# Computed Interface Notes: An Antibody Fv on a Winged Helix DNA-Binding Domain

## The chemical problem

The target is a winged helix DNA-binding domain-containing protein from Lachnospiraceae. The site considered here is strongly acidic, with aspartate and glutamate side chains on helices and strands, yet small hydrophobic surfaces and a lone arginine lie among them. A binder has to answer the negative charge while also fitting the greasy parts. The binder is an antibody Fv with a heavy chain (HC) and a light chain (LC). All structures and outcomes below are computed by a model; no assay has tested them.

Target sequence: MEIHSIPEAFQTKLRLAILSSLLTGKKSFRELKEITSSTDGNLGAQIKKLDELGYVEIEKAFVNNKPQTTCDITAFGREQFKEYVEMLEKLLKPKN

Starting binder, the first parent sequence: VH: EVQLVESGGGLVQPGGSLRLSCAASGYDITKRFTNWVRQAPGKGLEWMGWIKGAANKTIYADSVKGRFTFSLDTSKSTAYLQMNSLRAEDTAVYYCARGRNGSPLDYWGQGTLVTVSS VL: DIQMTQSPSSLSASVGDRVTITCKASQNISTKLAWYQQKPGKAPKALIYSASRLQSGVPYRFSGSGSGTDFTLTISSLQPEDFATYYCQQSWSNPLTFGQGTKVEIK

Folding the sequences together gives this model.
């Protein structure tokens, strides 16, 4: 992964916030909204895009007879996030 | 009703090629991961990788990387597994299975047998 | 790669018995663990996801527990249709490895 070709999934503050918050486990739409301080429309659109890119999966279920949407990072998303972090670490090190 | 059907298995010589199909119905194949899993006779399950419909994102297990290719034809709701440079060790029943994050492979096809032998 | 080790490799049990199968991950995988049932000549069937959540249509006698590295599948009262091979699978990181399987046989 190179700084000039960062995957689309890492190119906005909101997408980075979503992915990083999911590294510790799946989260509901409400939890993500609180963490990211985003609007429903913007958060929903970003989650949908990350799902299309293969970084997250979306589960719709009923909890206490209420519909709940949860989001979780995929193994691919976790792997790509690791590569992103490794790319940033290389930028901090002096070149020989 | 969600259904997956594999086809295209058969007998092939070492070094040969074969293309498997996975016809999906009852859901939008572009909104799920299609996984390939194989099982050698009398052995356990081996995950081979997956493809995600929209952007054709793929991931492969090391054992098949470079030899096997996943693809989708979304107009036919069908996933393909192209197998090249086949070896005797590739003899197995090949399954396609639908998956999502935090969830199991929730629907499987019945499998198709690939036999690699002289 | 994360290795998944199941115990026991096989067991014999009678109808009505309580059966416990364990699965150990080589590293912490949180709750990213699924259980499958496979009968001879058939495709696997999903039972449990997220370590403890029952898949739709699966009888309540099946349950899963655990997090981190140690996971358990329990069948509270074994039925004739439960004689099968059971597999765990982690979904924490690629490759999405399976355990080697546990065969449950009629005693």
């Amino acid at each position: 992964m190179e700084i000039h070709s960062i995957p689309e999934a890492f190119q906005t503050k909101l997408r980075l916030a979503i992915l990083s918050s999911l590294l510790t486990g799946k989260k509901s739409f409400r939890e993500l909204k609180e963490i990211t301080s985003s609007t429903d429309g913007n958060l929903g659109a970003q989650i949908k895009k990350l799902d299309e890119l293969g970084y997250v999966e979306i589960e719709k279920a009923f909890v206490n007879n209420k519909p709940q949407t949860t989001c979780d990072i995929t193994a691919f998303g976790r792997e790509q996030f690791k590569e992103y972090v490794e790319m940033l670490e290389k930028l901090l090190k002096p070149k020989n | 009703e969600v259904q997956l059907v594999e086809s295209g298995g058969g007998l092939v010589q070492p070094g040969g090629s074969l293309r498997l199909s996975c016809a999906a119905s009852g859901y939008d194949i572009t909104k799920r991961f299609t996984n390939w899993v194989r099982q050698a006779p009398g052995k356990g399950l081996e995950w081979m990788g997956w493809i995600k419909g929209a952007a054709n994102k793929t991931i492969y297990a090391d054992s098949v990387k470079g030899r096997f290719t996943f693809s989708l034809d979304t107009s036919k709701s069908t996933a393909y597994l192209q197998m090249n440079s086949l070896r005797a060790e590739d003899t197995a029943v090949y399954y396609c299975a639908r998956g999502r994050n935090g969830s199991p492979l929730d629907y499987w096809g019945q499998g198709t047998l690939v036999t690699v032998s002289s | 790669d994360i290795q998944m080790t199941q115990s026991p490799s096989s067991l014999s049990a009678s109808v009505g018995d309580r059966v416990t199968i364990t699965c150990k991950a080589s590293q912490n995988i949180s709750t990213k663990l699924a259980w499958y049932q496979q009968k001879p000549g058939k495709a696997p069937k999903a039972l449990i996801y997220s370590a403890s959540r029952l898949q739709s249509g699966v009888p309540y006698r099946f349950s899963g527990s655990g997090s981190g590295t140690d996971f358990t599948l329990t069948i509270s009262s074994l039925q004739p249709e439960d004689f099968a091979t059971y597999y765990c699978q982690q979904s924490w990181s690629n490759p999405l490895t399976f355990g080697q399987g546990t065969k449950v046989e009629i005693k």

Residues are numbered sequentially along each chain. On the target, Asp51, Glu52 and Leu53 end a helix, Gly54 follows in a loop, and Val56, Glu57 and Glu59 lie on a strand. Asp72, on another strand, leads through Thr74 to a helix that includes Ala75, Phe76, Arg78 and Glu79.

## The light-chain framework edge

Round 1 makes the replacement Y49F in LC. By the model, the variant is about as likely to bind as the parent sequence, which is retained. LC Tyr49 is a framework residue whose hydroxyl group allows a hydrogen bond to target Glu59. Phe49 lacks that group and has no steady target contact. The pose shifts, however, and HC Phe33 now packs against target Phe76, while HC Lys57 and HC Arg100 form salt bridges with target Glu83 and Asp51. These gains may offset the lost hydrogen bond.

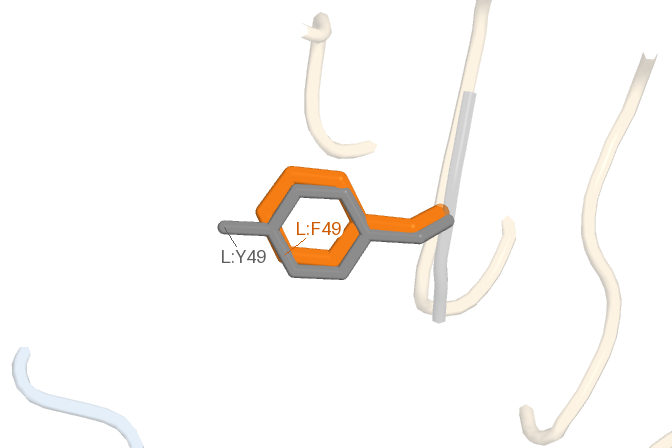
LC Y49F, with the old binder laid onto the new pose: the old side chain is gray and the new one orange; target residues, blue in these close-ups, are not near enough to be drawn. Dashes in these pictures mark polar contacts in a single prediction; the text follows the consensus of the predictions, so the two can differ.

## The tip of CDR-H3

Round 2 combines R100I/G102D in HC. Predicted binding is essentially unchanged, and the parent sequence stays in place. In the parent, HC Arg100 lies against target Glu57 and Glu59, a natural place for positive charge. Ile100 keeps only the packing on Glu57, and Asp102 brings a negative charge close to target Asp72. Both changes look unfavorable on paper, so the contacts do not explain the level result.

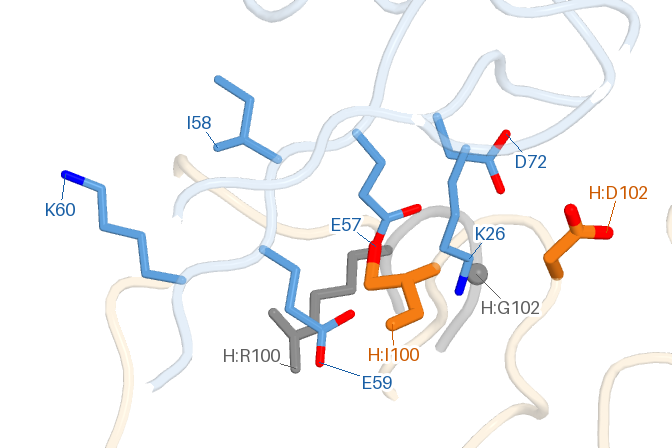
HC R100I/G102D, with target residues including Glu57, Glu59 and Asp72.

Round 3 pairs G99A/G102R, also in HC. The double variant strongly underperforms the parent sequence in silico and is set aside. Neither glycine has a steady target contact beforehand, and the model settles on no reliable pose for the variant, leaving no new contacts to interpret. Both replacements add bulk to the loop, which may disturb its fit, but the pair does not show which one matters.

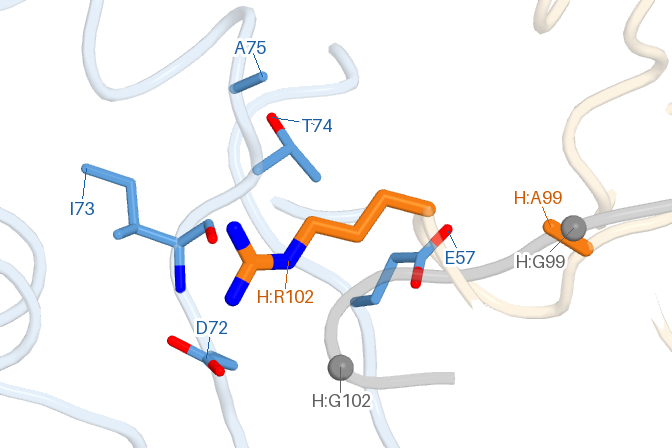
HC G99A/G102R, with the variant laid onto the earlier design's pose, near target Glu57, Asp72, Thr74 and Ala75.

Round 4 tests R100K in HC by itself. The modelled interface neither improves nor deteriorates appreciably, so the parent sequence is unchanged. Lysine preserves the positive charge, but the packing of HC Arg100 on target Glu57 and Glu59 disappears. That packing probably contributes little to the prediction, an inference that also fits the isoleucine variant.

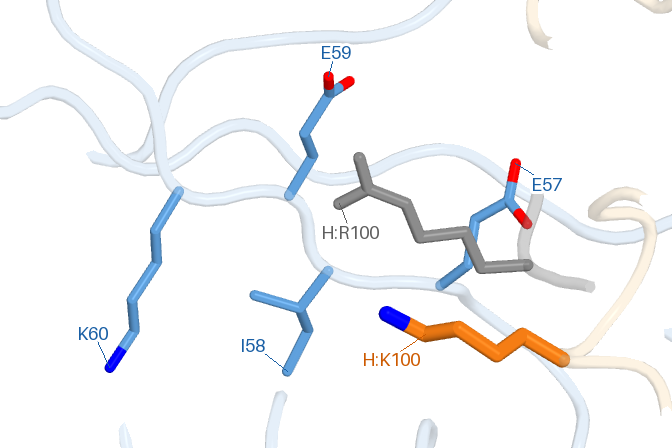
HC R100K, with target residues including Glu57 and Glu59.

## CDR-L3 beside Arg78 and Ala75

Round 5 introduces W92Y in LC. Affinity is expected to stay about the same, and the parent sequence is kept. LC Trp92 packs on target Arg78 and forms a hydrogen bond to it through its own backbone. Tyr92 retains both contacts and adds a side-chain hydrogen bond to Arg78. The shared aromatic character may be what matters here, with the extra polar contact bringing no visible benefit.

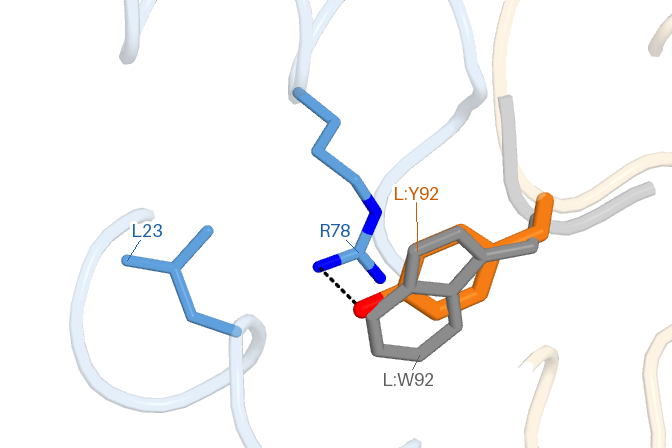
LC W92Y, with target residues Leu23 and Arg78.

Round 6 replaces a leucine in the same loop, L96V in LC. The variant and the parent sequence are predicted to bind about equally well, and the parent is not replaced. LC Leu96 makes only slight contact with target Ala75, and the smaller Val96 makes none that is steady. Nearby, LC Asn94 now packs on target Glu79. With so little contact at stake, a small effect is unsurprising.

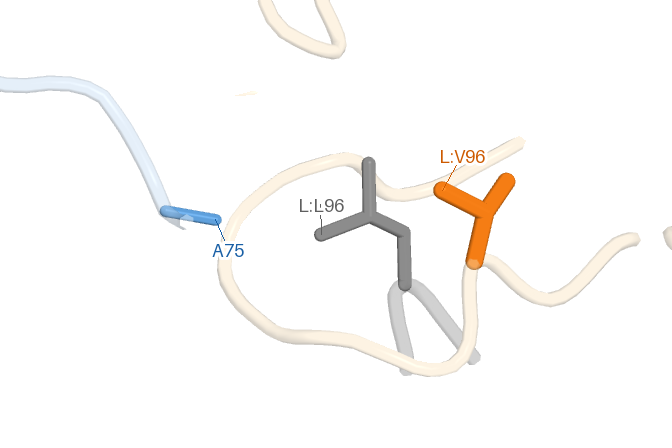
LC L96V, with target residue Ala75.

## CDR-H2, then CDR-L3 again

Round 7 places a large aromatic side chain in CDR-H2 through A54F in HC. No clear change in predicted affinity follows, and the parent sequence remains. HC Ala54 only grazes target Glu52, whereas Phe54 packs on target Leu53. The side chain of HC Lys52 also gains a hydrogen bond to the backbone of Leu53, and HC Arg100 gains a salt bridge with target Asp51. The contacts look richer, and they do not reveal why the prediction fails to rise with them.

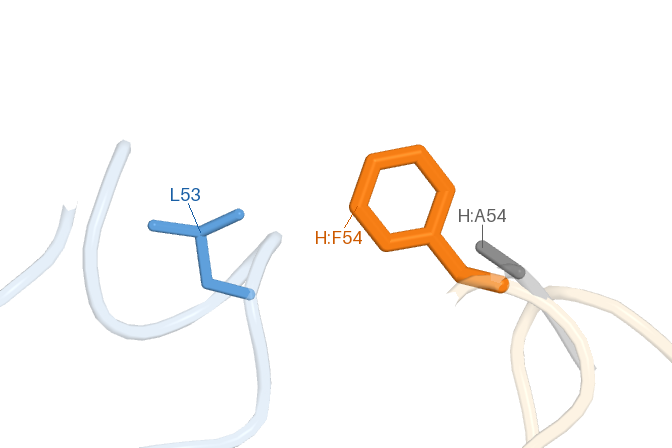
HC A54F, with the old binder laid onto the new pose and target residue Leu53 drawn.

Round 8 exchanges a proline for a serine, P95S in LC. The variant outperforms its parent in silico and becomes the new parent sequence. Neither Pro95 nor Ser95 has a steady target contact, so any benefit is probably indirect. The pose shifts: HC Phe33 packs on target Phe76, HC Arg100 forms a salt bridge with target Asp51, and LC Asn94 trades its hydrogen bond to target Glu79 for packing on target Ala75.

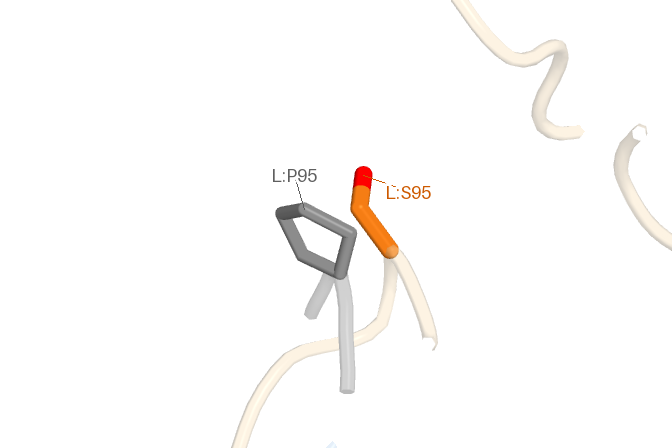
LC P95S, with no target residue near enough to be drawn.

## CDR-H3 together with the light chain

Round 9 joins HC N101T to LC N94D. The modelled interface deteriorates, and the parent sequence from round 8 is retained. There, the side chain of HC Asn101 hydrogen-bonds to target Asp51 and to the backbone of Val56, while packing on Gly54 and Thr74. Thr101 keeps only packing, on target Glu57 and Thr74. LC Asn94 packs on target Ala75 and its side chain hydrogen-bonds to the backbone of Phe76; Asp94 retains the packing alone. The lost hydrogen bonds plausibly account for the decline, but the two positions are not separated.

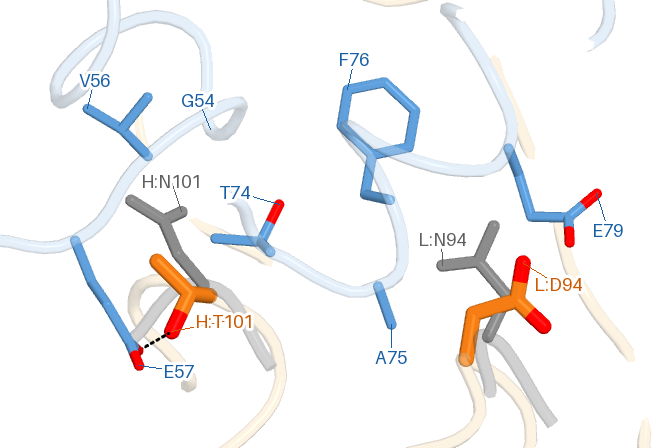
HC N101T and LC N94D, with target residues including Val56, Glu57, Ala75 and Phe76.

Round 10 combines HC R100K with LC S50G. Predicted binding holds level, leaving the parent sequence as it was. HC Arg100 forms a salt bridge with target Asp51 in this parent, and Lys100 forms one too, as its matching charge allows. LC Ser50 merely brushes target Glu57, and Gly50 makes no steady contact, so little is lost there.

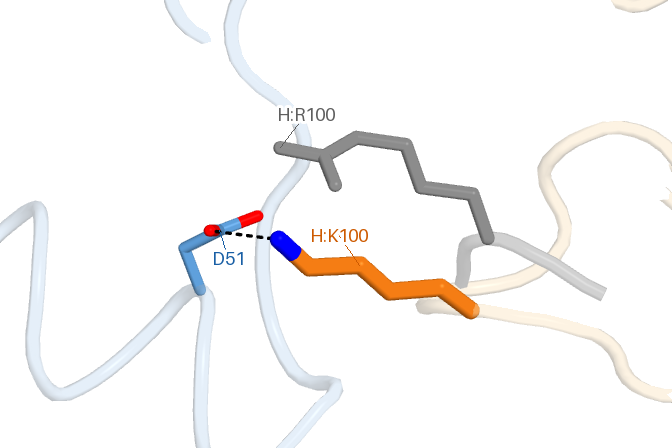
HC R100K, with target residue Asp51.

## CDR-H1 and CDR-H2 on the hydrophobic patch

Round 11 adds a single hydroxyl group to CDR-H1 with F33Y in HC. The variant is far less likely to bind, by the model, and is not carried forward. HC Phe33 packs on target Gly54 and Phe76, but Tyr33 makes only marginal contact with them. HC Trp50 also loses its packing on Phe76, and HC Asn101 loses its hydrogen bonds to Asp51 and the backbone of Val56. A new hydrogen bond from HC Ser103 to target Glu57 does not compensate. The added polarity may suit this hydrophobic contact poorly.

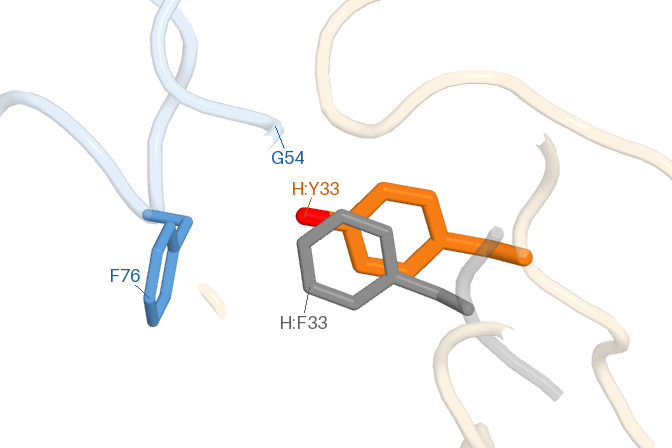
HC F33Y, with target residues Gly54 and Phe76.

Round 12 turns to CDR-H2 and makes K52H in HC. Predicted binding is much stronger, and this variant becomes the parent sequence. HC Lys52 has only weak contact with target Glu52, Leu53 and Gly54; His52 packs on Leu53 and Gly54. Around it, HC Lys31 packs on target Glu52, HC Arg32 forms a salt bridge with target Asp51, and HC Ala55 packs on target Phe76. The aromatic ring of histidine may suit Leu53 better than a flexible, charged lysine.

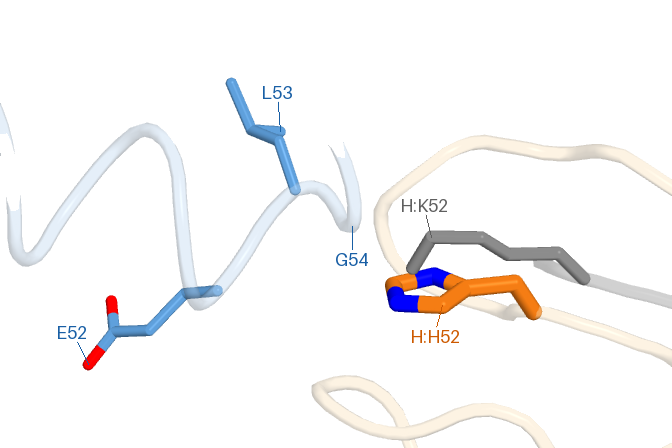
HC K52H, with target residues Glu52, Leu53 and Gly54.

Round 13 brings together HC F33W and LC S93N. The combination is expected to reduce affinity, and the round 12 parent sequence stands. HC Trp33 still packs on target Gly54 and Phe76, as Phe33 does. LC Ser93 lightly touches target Ala75 and Arg78, while Asn93 touches only Ala75. HC Ala54 gains packing on target Leu53, LC Asn94 gains a hydrogen bond to target Glu79, and LC Lys32 is no longer close to the like-charged Arg78. None of this explains the weaker prediction, and neither replacement can be singled out.

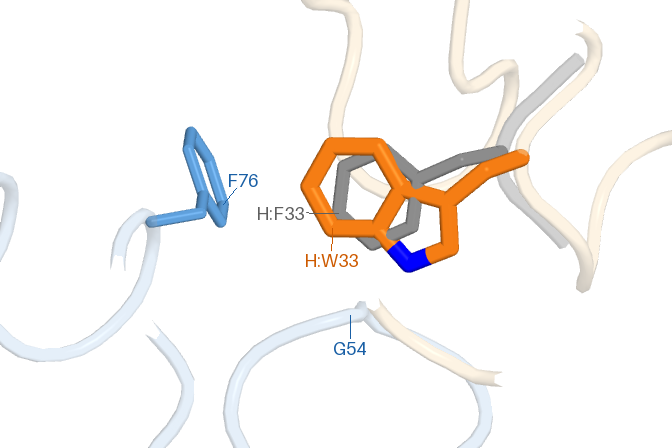
HC F33W, with target residues Gly54 and Phe76.

Round 14 removes a charge from CDR-H1 with R32M in HC. The variant underperforms the parent sequence in silico, so the parent is retained. HC Arg32 forms a salt bridge with target Asp51. Met32 is uncharged and has no steady target contact, and the loss of that ion pair is the likely reason for the decline.

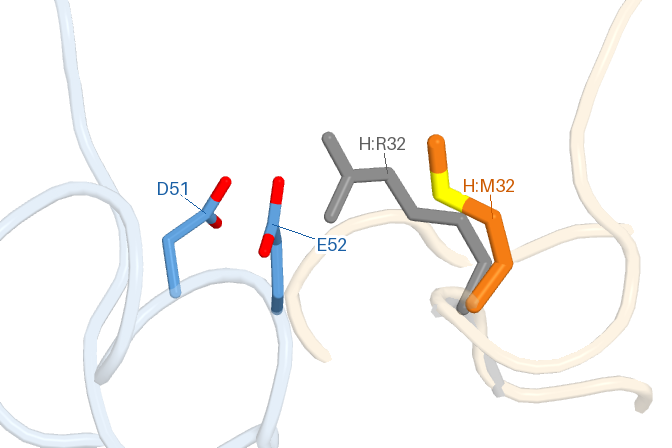
HC R32M, with target residues Asp51 and Glu52.

## CDR-H3 and CDR-L3 combined

Round 15 couples HC G99L with LC N94S. The modelled interface improves, and the double variant is carried forward as the parent sequence. HC Leu99, like Gly99, has no steady target contact. LC Asn94 packs on target Phe76, with a side-chain hydrogen bond to that residue's backbone. Ser94 packs on Ala75 and Phe76 and hydrogen-bonds to target Glu79 through both its backbone and its side chain. HC Arg32 also gains a hydrogen bond to the backbone of Asp51, and LC Lys32 no longer lies near the like-charged Arg78. The small, polar serine may help through Glu79, but the contribution of Leu99 remains unresolved.

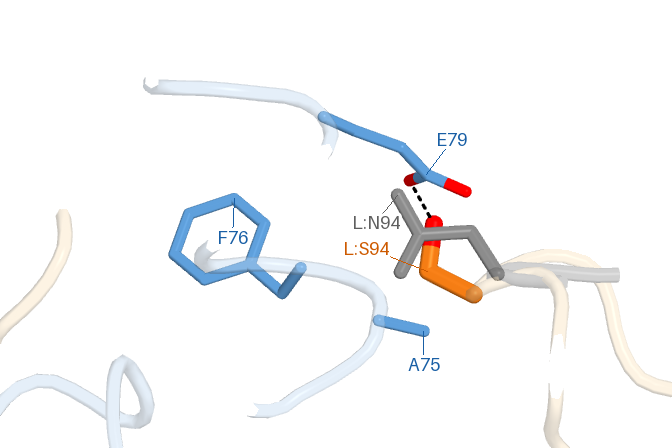
LC N94S, with target residues Ala75, Phe76 and Glu79.

## The final complex

The round 15 variant is the overall best, with predicted binding far stronger than that of the starting binder. It carries HC K52H/G99L and LC N94S/P95S.

Final binder sequence: VH: EVQLVESGGGLVQPGGSLRLSCAASGYDITKRFTNWVRQAPGKGLEWMGWIHGAANKTIYADSVKGRFTFSLDTSKSTAYLQMNSLRAEDTAVYYCARLRNGSPLDYWGQGTLVTVSS VL: DIQMTQSPSSLSASVGDRVTITCKASQNISTKLAWYQQKPGKAPKALIYSASRLQSGVPYRFSGSGSGTDFTLTISSLQPEDFATYYCQQSWSSSLTFGQGTKVEIK

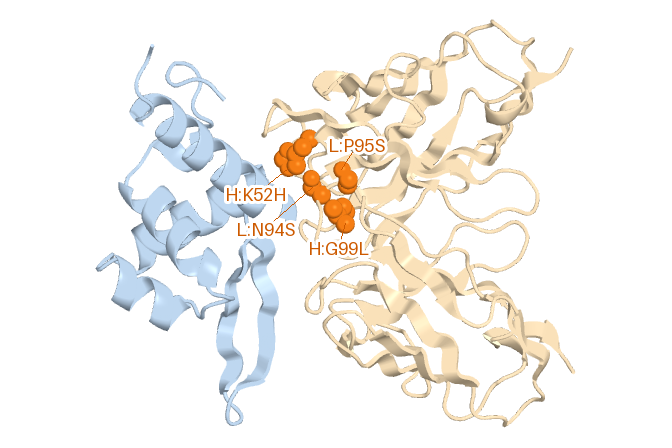
The whole final complex, with the target pale blue, the binder pale orange, and the side chains that differ from the start shown as orange spheres.

## What this target wants from a binder

The predictions favor a heavy chain that meets both the acid and the grease. At HC position 32, a positive charge facing target Asp51 is favored over neutral methionine. At HC position 33, phenylalanine against Gly54 and Phe76 is the safest choice: tyrosine fares far worse, and tryptophan fares worse in a pair that leaves its own effect uncertain. At HC position 52, histidine against Leu53 is strongly favored over lysine. HC Asn101 is worth keeping for its hydrogen bonds near Asp51 and Val56, although threonine was tried only alongside a light-chain change.

On the light chain, an aromatic residue at position 92 suits Arg78, with tryptophan and tyrosine level. Serine at 95 is favored without touching the target. Serine at 94 looks promising beside Glu79, though it arrived with HC G99L, while aspartate there appeared only in a losing pair. LC Lys32, which forms a salt bridge with target Asp72, was never varied.

HC position 100 is tolerant: lysine and, in a pair, isoleucine leave the prediction level. The advice is to avoid removing the charge at HC 32, adding a hydroxyl at HC 33, or combining alanine at HC 99 with arginine at HC 102. Bulk at HC 99 is not excluded in itself, since leucine is present in the final design. More contacts alone are no guarantee of a better prediction, as HC A54F shows.